Client: How does a binder cover greasy helical surfaces while also accommodating acidic side chains and exposed loop backbone? That is the problem at this site on the Protein FdhE homolog from Betaproteobacteria.

The target sequence is: MSLNPNQNISATDGVIPPSSDPIEVCQPQKAAVFADRARRFDTLAADHSLGEYLRFLGRVTRLQHECLQDHPEVPLPDADALARAAGYGMPPLPVGDWPRDPAWRAHLRRILTGLREGASPEVIAVLDALAKAADDELEKLADAVLANDYTVDNAGGLPLVAAALQVYWTHMAAAPALSGLKRLDVPNVCPCCGSLAVASVLRIGGEVANLRYLHCSVCNTEWNMVRAKCVSCGGLEKVSYRHIEGGSEAVRAECCESCHSYLKIAQQDKDPLVDPVADDLATLALDILVDEAGFERAGPNPLFIPGNAE

My starting minibinder, of 68 residues, is: MTLDLENLTPAQREQLERFTRRFFPIYADAAEKAKTWEDLPPEFRAWIDFVGEPILKMFNPDGSLRED

Consultant: It has to bury nonpolar surface without stranding polar groups. Every structure and binding effect we discuss is computed, not measured.

Client: Are glycines in place of the binder's Phe50 and Val51 expected to keep, gain or lose binding?

Consultant: They are likely to lose binding. Neither this variant nor the start can be placed reliably on the target, so contacts offer no explanation. Both positions lie in helix 3, which glycines may loosen.

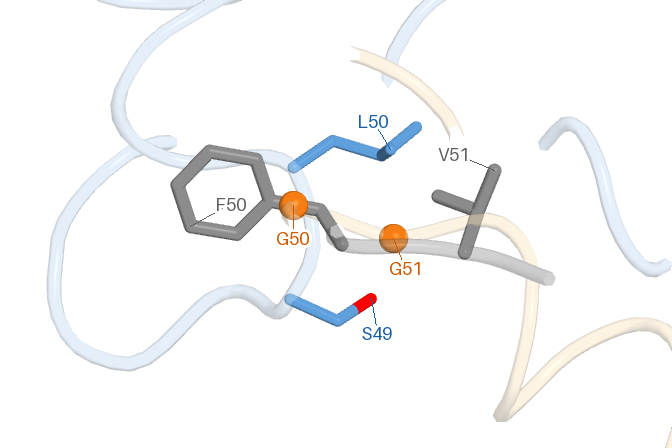
Glycines in place of Phe50 and Val51 near target Ser49 and Leu50, with the old binder laid onto the new pose, old side chains gray, new ones orange and target residues blue. The close-ups each come from a single predicted structure, whose polar contacts are dashed; a bond that most other predictions lack is treated as absent in the text.

Client: Does asparagine in place of Pro54 compromise binding relative to the start?

Consultant: Yes, the prediction is that it does. This also removes a nonpolar side chain from helix 3, but the binding arrangement remains uncertain, and so does the cause.

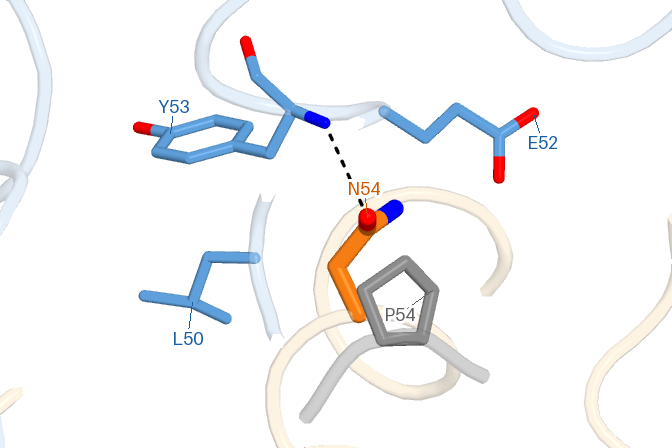
Asparagine in place of Pro54 near target Leu50, Glu52 and Tyr53, with the old binder laid onto the new pose.

Client: Can I order phenylalanine in place of Met58 without worrying about losing binding?

Consultant: Yes, predicted binding holds steady. From helix 3, the ring lies against target Leu50, Leu284, Ala285 and Ile288, though there is no dependable picture of the methionine for comparison. We stay with the start.

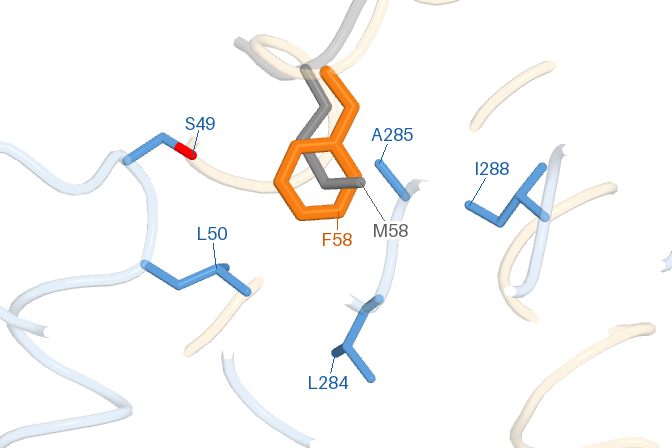
Phenylalanine in place of Met58, with target Leu50, Leu284, Ala285 and Ile288.

Client: Is tyrosine in place of Trp37 an improvement?

Consultant: Yes, a large predicted improvement, making this the best design so far. The binder now has a defined placement, yet this loop tyrosine only grazes target Glu122. That hardly explains the gain, so the effect may be indirect, through the binder's own shape.

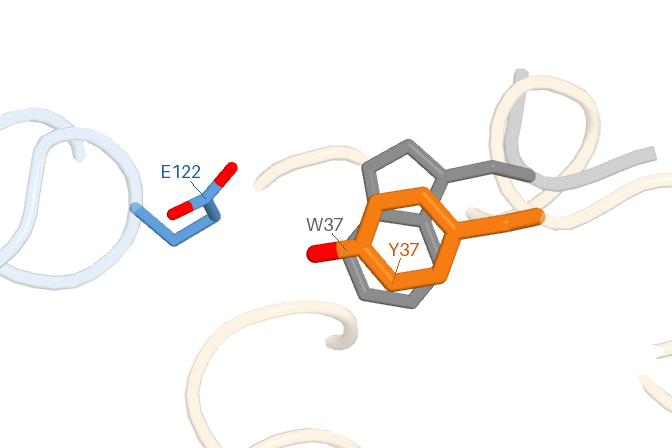
Tyrosine in place of Trp37, with target Glu122.

Client: With Tyr37 carried forward, what happens to affinity with phenylalanine in place of Val51?

Consultant: Modelled affinity holds steady. Valine already meets target Leu50, Tyr53 and Phe304, and the ring adds Leu284. Elsewhere, binder Pro54 gains target Ser49, while binder Ile55 and Leu65 lose target Ile288 and Ile244. These shifts may cancel, and valine stays.

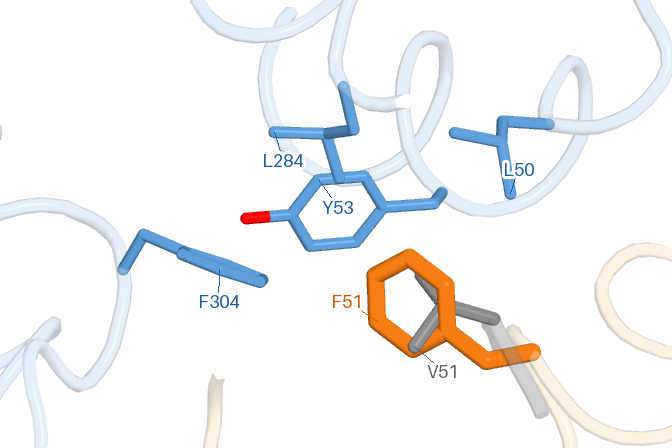
Phenylalanine in place of Val51, with target Leu50, Tyr53, Leu284 and Phe304.

Client: Is the variant with lysine in place of Arg45 and tyrosine in place of Phe50 predicted to be the better binder?

Consultant: No, it is predicted to be far worse. In helix 3, lysine rests against target Glu122, which arginine only brushes. Tyrosine keeps phenylalanine's target neighbours, Glu52, Tyr53, Phe56 and Val123, while binder Ile26 loses target Val152. Burying a hydroxyl in that largely nonpolar patch could be costly, but this trial cannot separate the replacements.

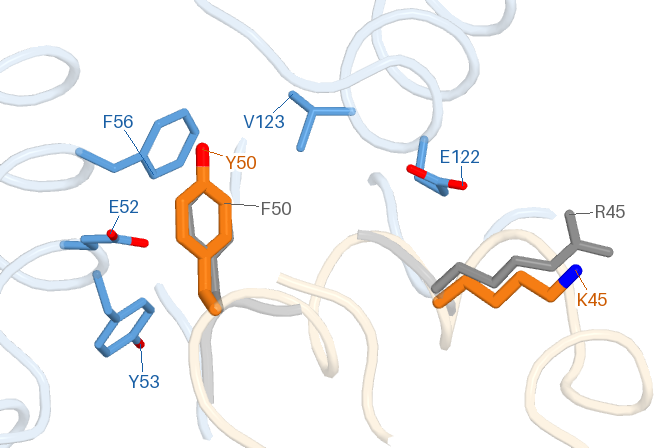
Lysine in place of Arg45 and tyrosine in place of Phe50, with target Glu52, Tyr53, Phe56, Glu122 and Val123.

Client: Is asparagine in place of Tyr37 expected to keep, gain or lose binding?

Consultant: It is expected to lose a great deal. The light touch on target Glu122 disappears, and binder Ile26, Ile55 and Leu65 lose contacts too. Perhaps tyrosine's ring supports the binder's loop in a way that neither bulkier tryptophan nor small, polar asparagine can.

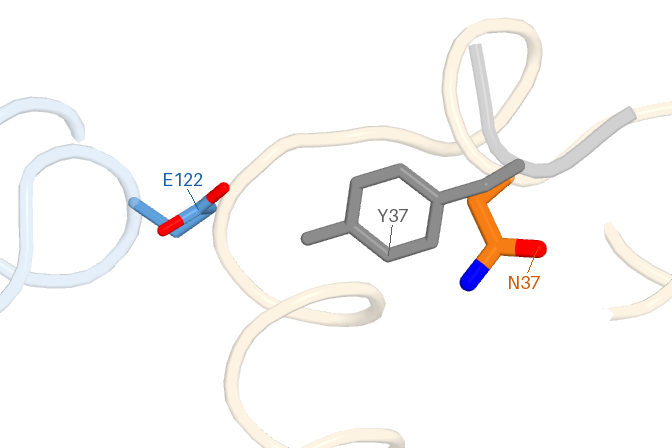
Asparagine in place of Tyr37, with target Glu122.

Client: Does phenylalanine in place of Met58 compromise binding now that Tyr37 is present?

Consultant: No, it is predicted to match the best design so far. Methionine touches target Ser49 and Leu50; the ring keeps Leu50 and trades Ser49 for Leu284, Ala285 and Ile288. Binder Pro54 picks up target Ser49, but binder Ile26, Ile55 and Leu65 lose contacts. The packing seems merely redistributed, and methionine stays.

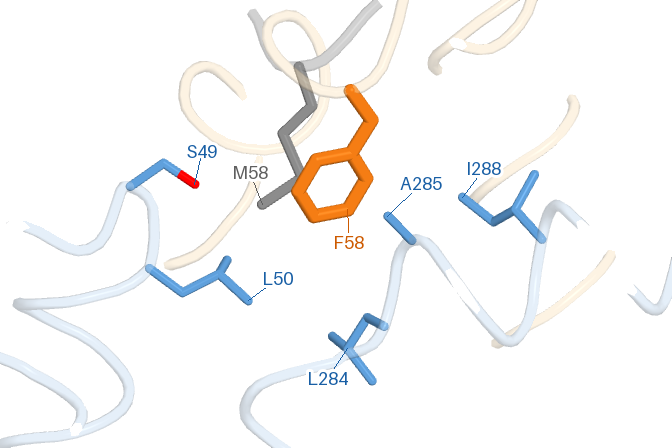
Phenylalanine in place of Met58, with target Ser49, Leu50, Leu284, Ala285 and Ile288.

Client: Can I order aspartate in place of Glu43 without risking binding?

Consultant: Yes, binding is expected to improve. Glutamate, in helix 3, simply lies against target Gly156. Aspartate also meets Asn154 and hydrogen bonds to the backbone of Ala155 and Gly156. The charge is unchanged, so the shorter side chain probably positions its carboxylate better for that loop. Although binder Phe23, Ile55 and Leu65 lose contacts, Asp43 is carried forward.

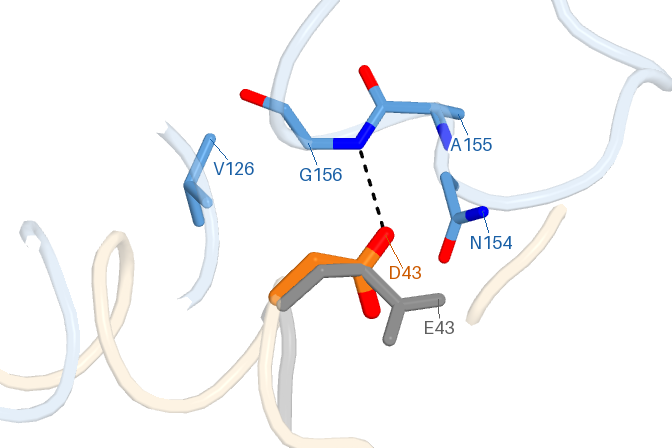
Aspartate in place of Glu43, with target Asn154, Ala155 and Gly156.

Client: Is serine in place of Ala46 an improvement over the best design so far?

Consultant: No, it is a predicted step backward. Both residues sit in helix 3 against target Glu122 and Val123, so the contacts don't show why. A hydroxyl may pay for shedding water beside the valine.

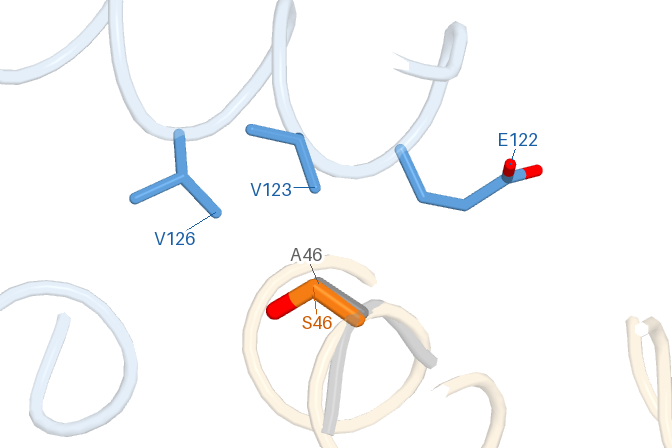
Serine in place of Ala46, with target Glu122, Val123 and Val126.

Client: What happens to affinity with methionine in place of Trp47?

Consultant: Computed affinity stays about level. This helix 3 position keeps target Tyr53 and Phe304 but gives up Pro159 and a hydrogen bond to the Gly156 backbone. Binder Ile55 gains target Leu284. Flexible nonpolar packing may compensate, but with no advantage, tryptophan stays.

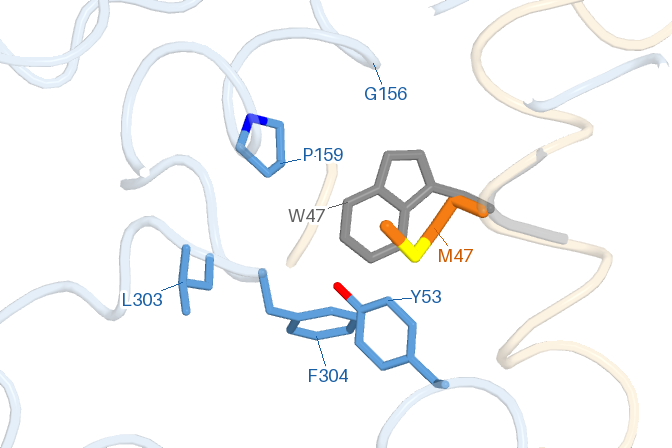
Methionine in place of Trp47, with target Tyr53, Gly156, Pro159 and Phe304.

Client: Do lysine in place of Thr2 and proline in place of Ala46 make a better binder?

Consultant: Yes, it is predicted better, and both are carried forward. The loop threonine has no lasting contact, whereas lysine skims target Glu122. Proline keeps alanine's contacts with target Glu122 and Val123 and adds Val126, while binder Ile55 gains target Leu284. Nonpolar packing and charge attraction could each contribute; this trial isolates neither.

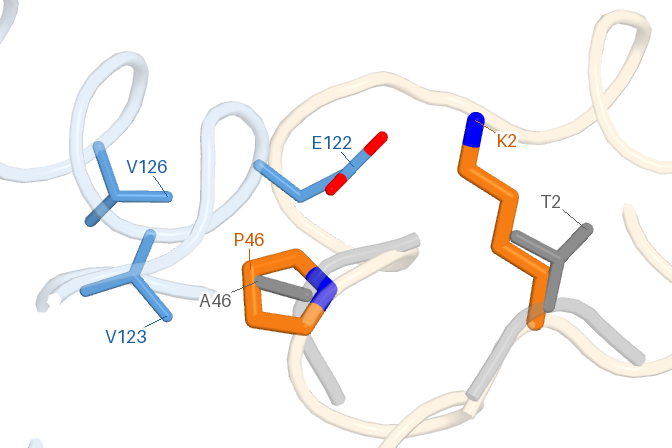
Lysine in place of Thr2 and proline in place of Ala46, with target Glu122, Val123 and Val126.

Client: Should I expect threonine in place of Arg18 to keep, gain or lose binding?

Consultant: Expect it to keep binding. Arginine, in helix 1, forms a salt bridge with target Glu292, while threonine finds no stable partner. Water may compete for those charges, leaving the bridge worth little. Arginine stays.

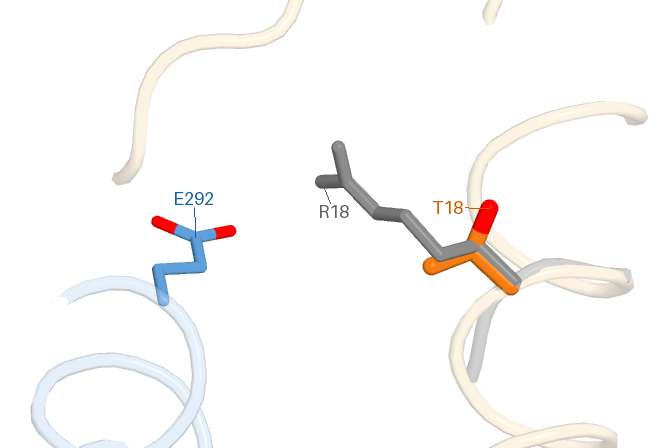
Threonine in place of Arg18, with target Glu292.

Client: Do arginine in place of Pro46 and asparagine in place of Trp47 compromise binding?

Consultant: Yes, severely, according to the prediction. Proline covers target Glu122, Val123 and Val126, while tryptophan meets Tyr53, Pro159 and Ile305 and bonds to the Gly156 backbone. The variant has no reliable placement. Putting polar groups on these largely greasy surfaces is a plausible cause, though neither replacement can be blamed alone.

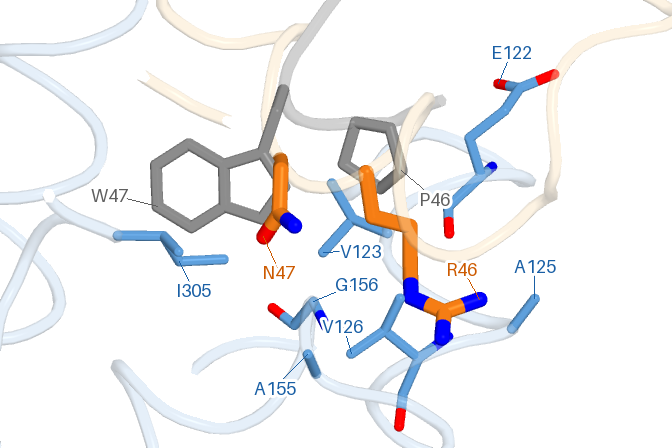
Arginine in place of Pro46 and asparagine in place of Trp47, laid onto the earlier design's pose, with target Glu122, Val123, Val126, Gly156 and Ile305.

Client: Which design comes out best overall?

Consultant: The one carrying Lys2, Tyr37, Asp43 and Pro46, predicted to bind far better than the start, with a confidently modelled interface. Its sequence is: MKLDLENLTPAQREQLERFTRRFFPIYADAAEKAKTYEDLPPDFRPWIDFVGEPILKMFNPDGSLRED

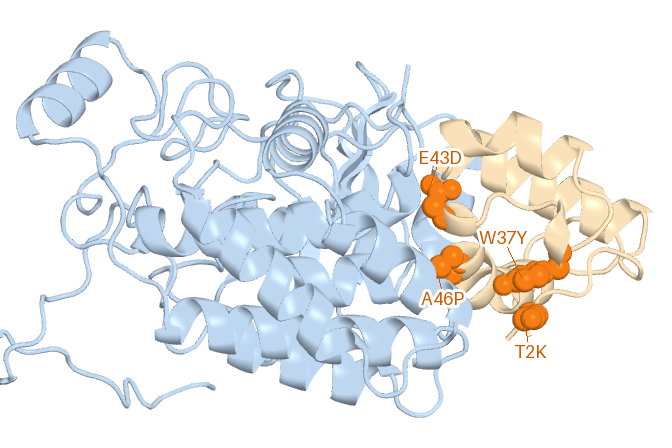
The whole final complex, with the target pale blue, the binder pale orange and side chains that differ from the start as orange spheres.

Client: What does this target want from a binder?

Consultant: The predictions favor a largely nonpolar face on helix 3. Binder Pro46 covers target Val123 and Val126, while binder Trp47, Phe50 and Val51 gather around target Tyr53. Methionine at 47 or phenylalanine at 51 or 58 is tolerated without gain. Binder Phe19, Phe23 and Phe59 meet target Ile288, though their importance is untested.

They also favor a short carboxylate at binder position 43 for the target's loop backbone, and tyrosine at 37 despite its slight contact. The salt bridge from binder Arg18 appears dispensable. They disfavor tryptophan or asparagine at 37, serine at 46 and, in the starting design, asparagine at 54. Three combinations are also best avoided: glycines at 50 and 51, Lys45 with Tyr50, and Arg46 with Asn47.